Substitutions in a nanobody against a Paracoccus TfoX/Sxy family protein

The target was a TfoX/Sxy family protein from Paracoccus, or possibly one domain of it. Its site combined strands, loops and a lysine-bearing helical region near the C-terminus. The binder was a 117-residue nanobody, numbered sequentially rather than by an antibody scheme. All structures and binding changes here were computed, and none was observed experimentally.

Target sequence: MPIEASFASFVSDQLDGTLTFTTKQMFGCVGLICDAGMFGLTAPSQSLYFRADDGNRQAFLDQHCEQFAYQTSRNGQRIATALNYFMIPATDLEDRELIARWAGLGLESARRSLRKPAQKARPAKTDPVASLWGL

Starting binder: EVQLVESGGGLVQPGGSLRLSCVGSGRLSPDYALGWYRQAPGQEPEFLARILFRDKTFYADSVKGRFTISRDLAKSTVYLQMDYLKPEDTAVYYCNAEDLLTDDDAWGQGTQVTVSS

Predicted starting complex, target first:
Amino acid sequence: MPIEASFASFVSDQLDGTLTFTTKQMFGCVGLICDAGMFGLTAPSQSLYFRADDGNRQAFLDQHCEQFAYQTSRNGQRIATALNYFMIPATDLEDRELIARWAGLGLESARRSLRKPAQKARPAKTDPVASLWGL
Amino acid sequence: EVQLVESGGGLVQPGGSLRLSCVGSGRLSPDYALGWYRQAPGQEPEFLARILFRDKTFYADSVKGRFTISRDLAKSTVYLQMDYLKPEDTAVYYCNAEDLLTDDDAWGQGTQVTVSS
């Protein structure tokens, strides 16, 4: 069994009785998926991340949580691409109440993401987004 | 990048039914969250239904029991069966495909549903 799958089982055990979710193997990580979508992920080196947005990001920043990022190459330069997931402190992994609180923040963020902006998906190239934003 | 095209909208009497279809121009990966939204004039888009891998579904309370989302990945198509339609269901209906990891999404152009008493 891959080390990431074993860690995902550990996380599932820690959240047992707190919320219902399933796991999905993603490229390089294991996604934690609720009814609204993905609310967390596990990554190599037994790292656990939860979803952030404007409504909860400060809670992660206050604890100095590191944002999930990976590196790509573009035009010969290394570029870090960040996703909206933050790593919880390793010391919290042993505390079911702390994991549940972090998971709750991720779940609320996933549920908020079901709400979409008033403007829909970007139109064809002949309708620039700036002209539609009237904001 | 996937492009989505909705169809199946129209005019229907209250209590009637419609089935919406949304066809993707590319393969609809199981890694997408596929869903339906609607927007009435002057309102924010409203989430209706979502279908995830292993056909896990989720519905907004306003449509639960009346609307059914389904999909056929071989045909790159997602469906919304709408039953017991009410005048307040009148809106433009949009298909959405969202990458579960990156949150990048694609929208269709919309199809009008009008429920007129």

Each mutant was built on and compared with the best design so far, called the reference. Substitutions always refer to the binder.

The first mutant combined R50Y, F53L and T102V. In CDR2, R50 had hydrogen-bonded to the backbone of target A36 and lain against L114, near the like-charged K116, while F53 had covered target T22, K24 and I33. In CDR3, T102 had touched target L83. The set was expected to weaken binding greatly. No reliable pose emerged, so new contacts could not be read. Losing the arginine's hydrogen bond may have cost more than relieving its repulsion saved.

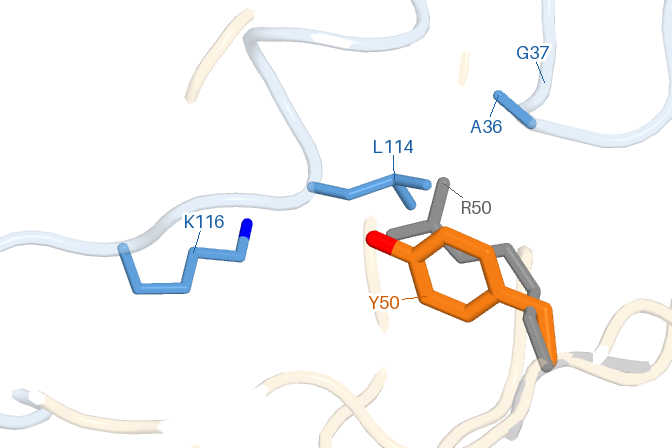
R50Y overlaid on the reference pose near target A36, G37, L114 and K116, with the old side chain gray, the new one orange and target residues blue. Throughout, dashed lines are the polar contacts of just the one model drawn; a bond that most other predictions lack is treated as absent in the text.

Next came P30Y, L100Q and L101F. P30 in CDR1 had grazed target K24, while L100 and L101 in CDR3 had rested on target G37 and L83, respectively. Put simply, this binder was predicted to stick much less tightly. Its placement was uncertain, but polar glutamine may have been a poor substitute for leucine's nonpolar packing.

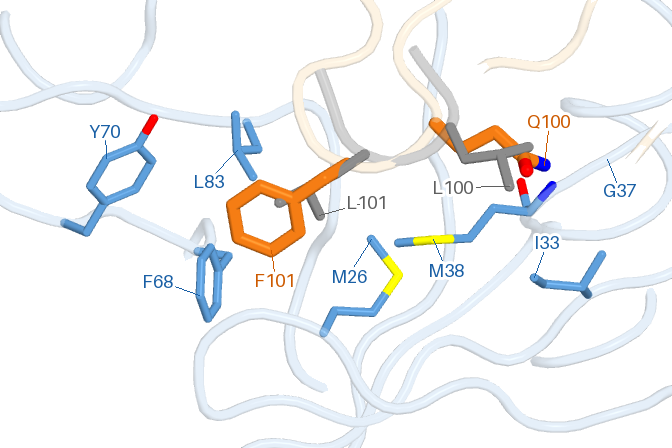
L101F and L100Q near target M26, G37, M38, F68, Y70 and L83.

R50F, F53L and F58Y all fell in CDR2. R50 had bonded to the target's A36 backbone, F53 had covered its T22, K24 and I33, and F58 had lain against its D35 and L114. There was reason to expect far weaker binding. The complex could not be modelled confidently. Phenylalanine cannot donate a side-chain hydrogen bond, though the smaller residue at binder position 53 was also a suspect.

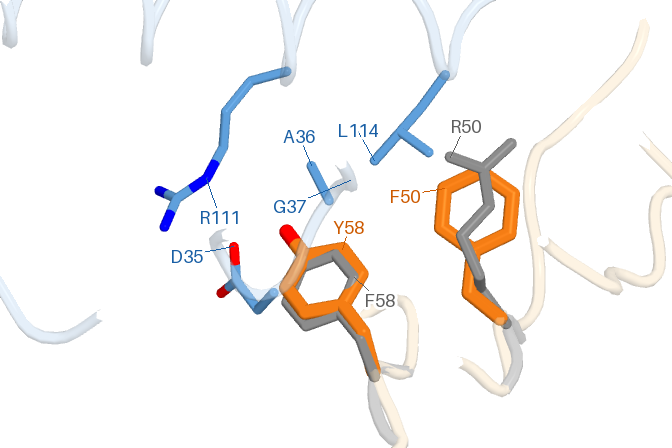
F58Y and R50F overlaid on the reference pose near target D35, A36, R111 and L114.

Another mutant carried P30G, L52R and L101W. P30 had brushed target K24, L52 in CDR2 had skimmed target I33, C34, D35 and G37, and L101 had touched target L83. I called it a heavy loser for predicted binding. Without a dependable pose, I could only guess that glycine loosened CDR1 or that arginine crowded the interface.

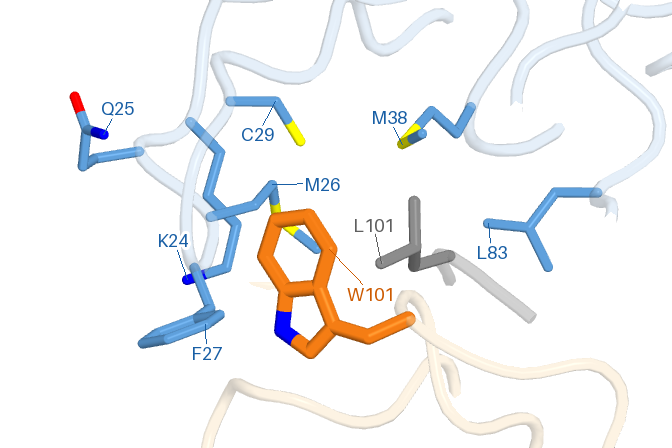
L101W overlaid on the reference pose near target M26, F27, C29, M38 and L83.

R50D, N96D and L101M replaced the arginine bonded to target A36, a CDR3 asparagine just reaching target K116, and the leucine on target L83. The variant showed much poorer predicted binding and no trustworthy pose. Acids near K116 might have seemed attractive, but aspartate could reproduce neither the arginine's reach nor its hydrogen donation.

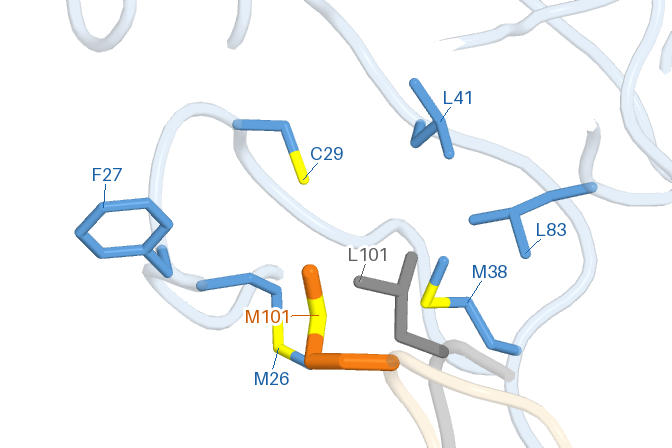
L101M overlaid on the reference pose near target M26, F27, M38, L41 and L83.

F58L, N96D and L100D followed. F58 had contacted target D35 and L114, N96 had grazed target K116, and L100 had sat on target G37. Together they were expected to weaken binding sharply. The pose was unresolved, although burying a charge where leucine had packed was a plausible cost.

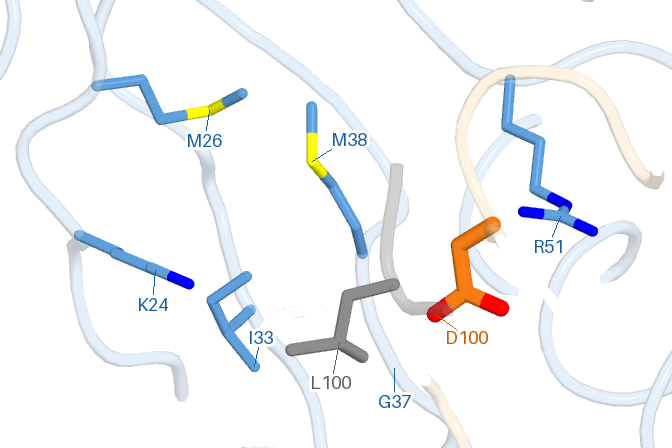
L100D near target M26, I33, G37 and M38.

L52V, F53S and L100F altered the light contact with target I33 through D35 and G37, the ring over target T22, K24 and I33, and the leucine on target G37, respectively. In short, the modelled binder held on far less tightly. No convincing arrangement was found. Serine probably left the strand surface uncovered, and phenylalanine may have been too bulky at binder position 100.

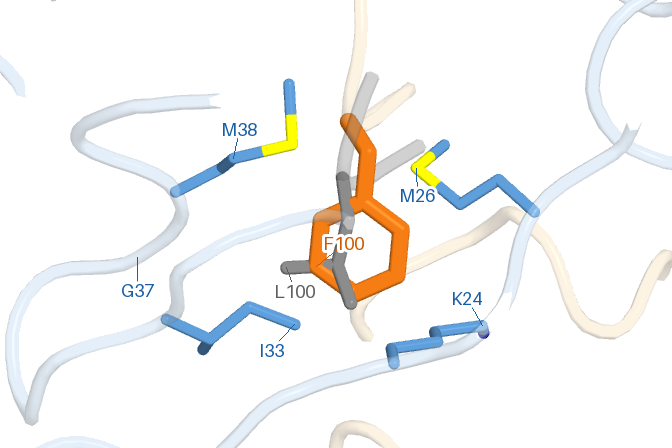
L100F near target K24, M26, I33, G37 and M38.

The next mutant held K56Q, F58M and T102A. K56 in CDR2 had lightly touched target T22 and D35, F58 had lain on target D35 and L114, and T102 had met target L83. There was reason to expect weaker binding. Q56 only grazed T22, M58 lay on A36 and L114, and A102 scarcely reached L83. Binder L100 gained target M38, but this apparently did not make up for the reduced contact with D35 and L83.

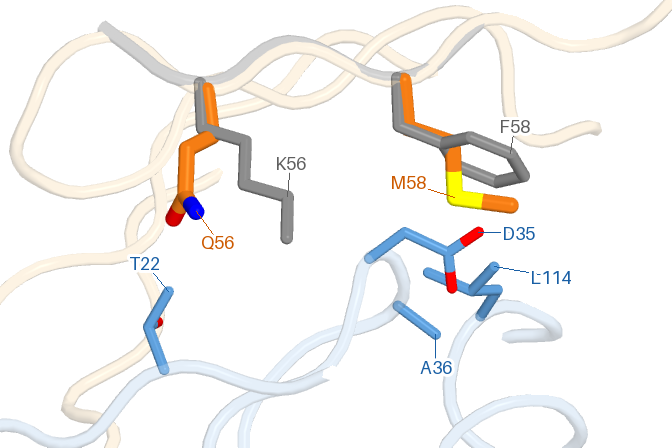
F58M and K56Q near target T22, D35, A36 and L114, with the reference binder overlaid on the new pose.

D31H, E98D and D103E each changed a salt-bridging acid. D31 in CDR1 had paired with target K24, and E98 and D103 in CDR3 with target K116 and R51, respectively. I judged the set a large loss for predicted binding. It gave no reliable pose. Two substitutions kept their charge, so either side-chain length mattered or losing the acid opposite K24 was costly enough alone.

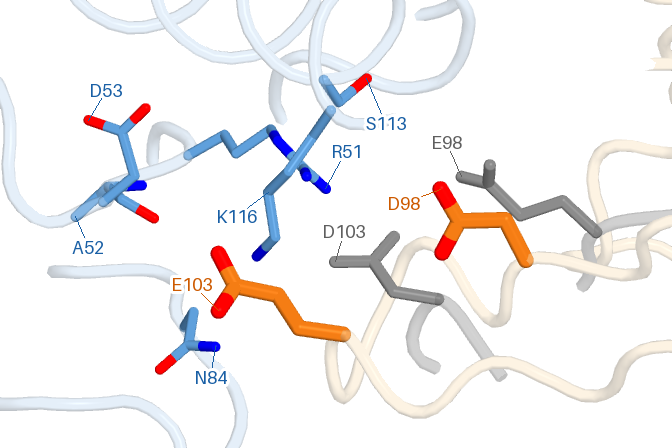
D103E and E98D near target R51, S113 and K116.

D31Y, R50V and D103Y replaced the binder's partners for target K24, the A36 backbone and R51, respectively. This variant showed far poorer computed binding and could not be placed with confidence. Removing salt bridges along with a backbone hydrogen bond probably stripped away much of what oriented the binder.

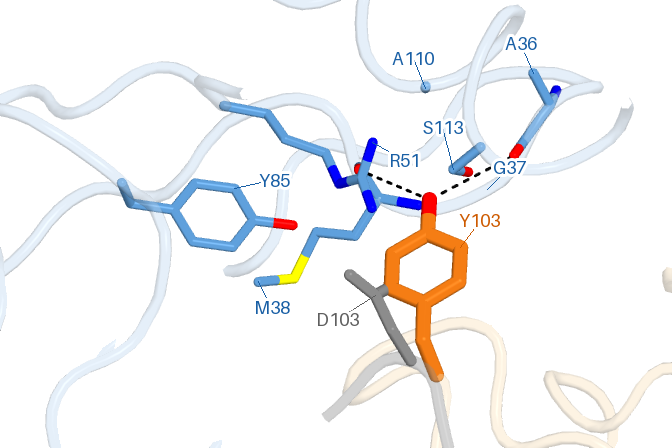
D103Y near target M38, R51, Y85 and S113.

R50I, L100F and D105F came next. R50 had bonded to target A36, L100 had rested on target G37, and D105 in CDR3 had formed a salt bridge with target K116. They were expected to weaken binding severely. The pose was again uncertain. Added hydrophobic surface seemed unable to stand in for the lost polar interactions.

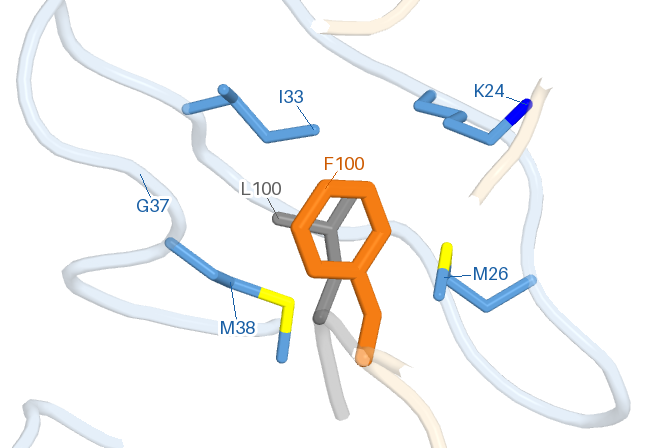
L100F overlaid on the reference pose near target M26, I33, G37 and M38.

P30S, F58R and L101F were then combined. P30 had grazed target K24, F58 had lain on target D35 and L114, and L101 had touched target L83. Put simply, the binder was predicted to stick more tightly, and it became the reference with all three substitutions. S30 hydrogen-bonded to K24. R58 kept the old packing and added a salt bridge with D35, despite the nearby positive charge of target R111. F101 reached a hydrophobic patch of target M26, F27, M38, F68, Y70 and L83, and binder L52 settled onto target D35 and G37. Charge pairing and aromatic packing probably both helped, though neither was isolated. L101F had also appeared in a much poorer mutant, so its effect evidently could be masked or altered by its companions.

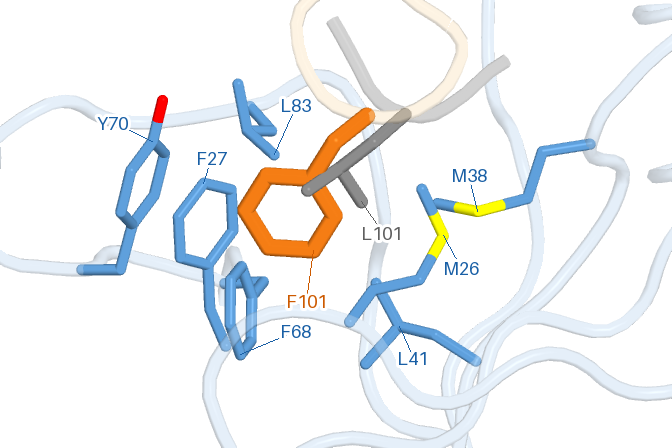
L101F near target M26, F27, M38, F68, Y70 and L83.

On this reference came L52I, F101D and D103N. L52 had packed against target D35 and G37, F101 had occupied the hydrophobic patch, and D103 had paired with target R51. There was reason to expect much weaker binding. No pose was dependable, but a carboxylate among methionines and aromatic rings was likely costly, as was neutralizing the partner of R51.

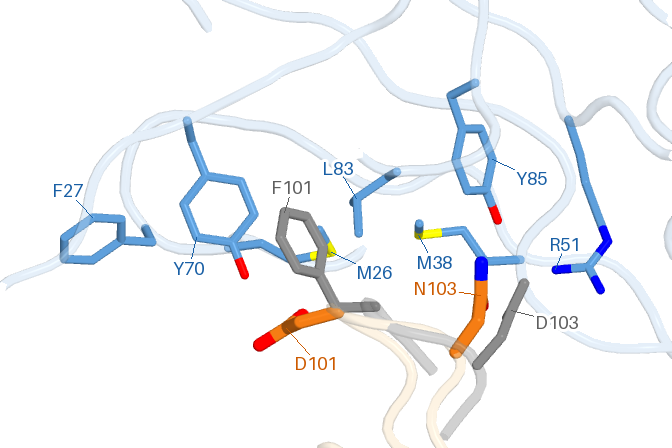
F101D and D103N near target M26, F27, M38, R51, Y70 and L83.

S30Q, F53W and F101W followed. S30 had hydrogen-bonded to target K24, F53 had by now packed only on K24, and F101 had covered the hydrophobic patch. I called this mutant a winner for predicted binding, and all three substitutions passed into the new reference. Q30 merely brushed K24, but W53 lay on target K24 and I33 and hydrogen-bonded to the T23 backbone. W101 kept the phenylalanine's contacts and added target C29 and L41. Elsewhere, binder R54 gained target T22, while binder L52 and R58 left target G37 and L114, respectively. The larger rings probably fitted these surfaces more fully, although the earlier L101W mutant suggested that tryptophan there was not sufficient by itself.

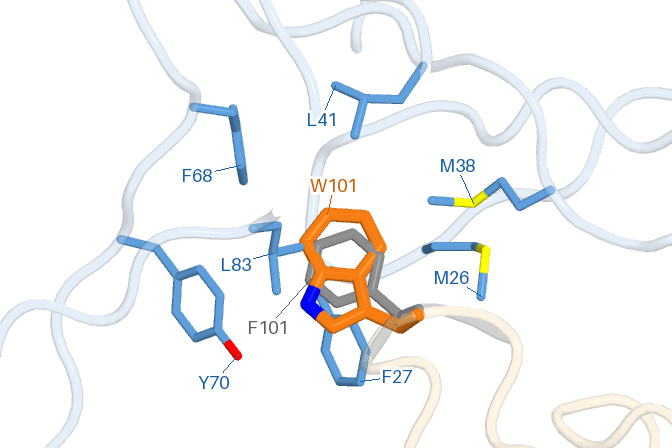
F101W near target M26, F27, M38, L41, F68, Y70 and L83.

R58Y, E98R and W101F replaced the binder's salt-bridge partners for target D35 and K116 and the tryptophan in the hydrophobic patch. The variant showed much poorer predicted binding, with no credible pose. Phenylalanine had been tolerated at binder position 101, so I suspected the charge changes, especially an arginine facing K116.

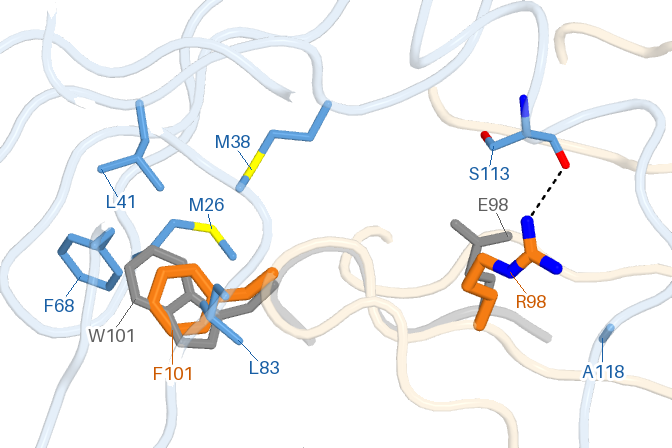
W101F and E98R near target M26, M38, L41, F68, L83 and S113.

The best design overall carried P30Q, F53W, F58R and L101W relative to the start. It was predicted to bind far better, with a confidently modelled interface.

Final binder: EVQLVESGGGLVQPGGSLRLSCVGSGRLSQDYALGWYRQAPGQEPEFLARILWRDKTRYADSVKGRFTISRDLAKSTVYLQMDYLKPEDTAVYYCNAEDLWTDDDAWGQGTQVTVSS

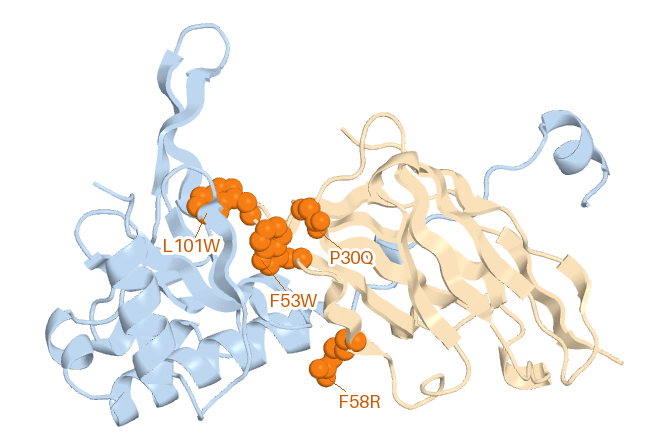
The final complex, with the target pale blue, the binder pale orange and side chains that differ from the start as orange spheres.

The predictions favored a large aromatic at binder position 101, against the target patch around M26, F27, M38, F68, Y70 and L83, and another at 53, where tryptophan could both pack and bond to the target's T23 backbone. They favored arginine at binder 58 opposite target D35, and at binder 50 for the A36 backbone. The binder's acids matched the target's bases: D31 with K24, D103 with R51, and E98 and D105 with K116. Binder L100 stayed on target G37, while framework Y37, P45, F47 and W107 held the target stretch from L114 to A121.

Since substitutions always came in groups, these preferences were inferences. The changes to avoid appeared to be charge in the hydrophobic patch, smaller side chains at binder 53, replacement of binder R50 or L100, and removal, reversal or perhaps even resizing of the salt-bridging acids.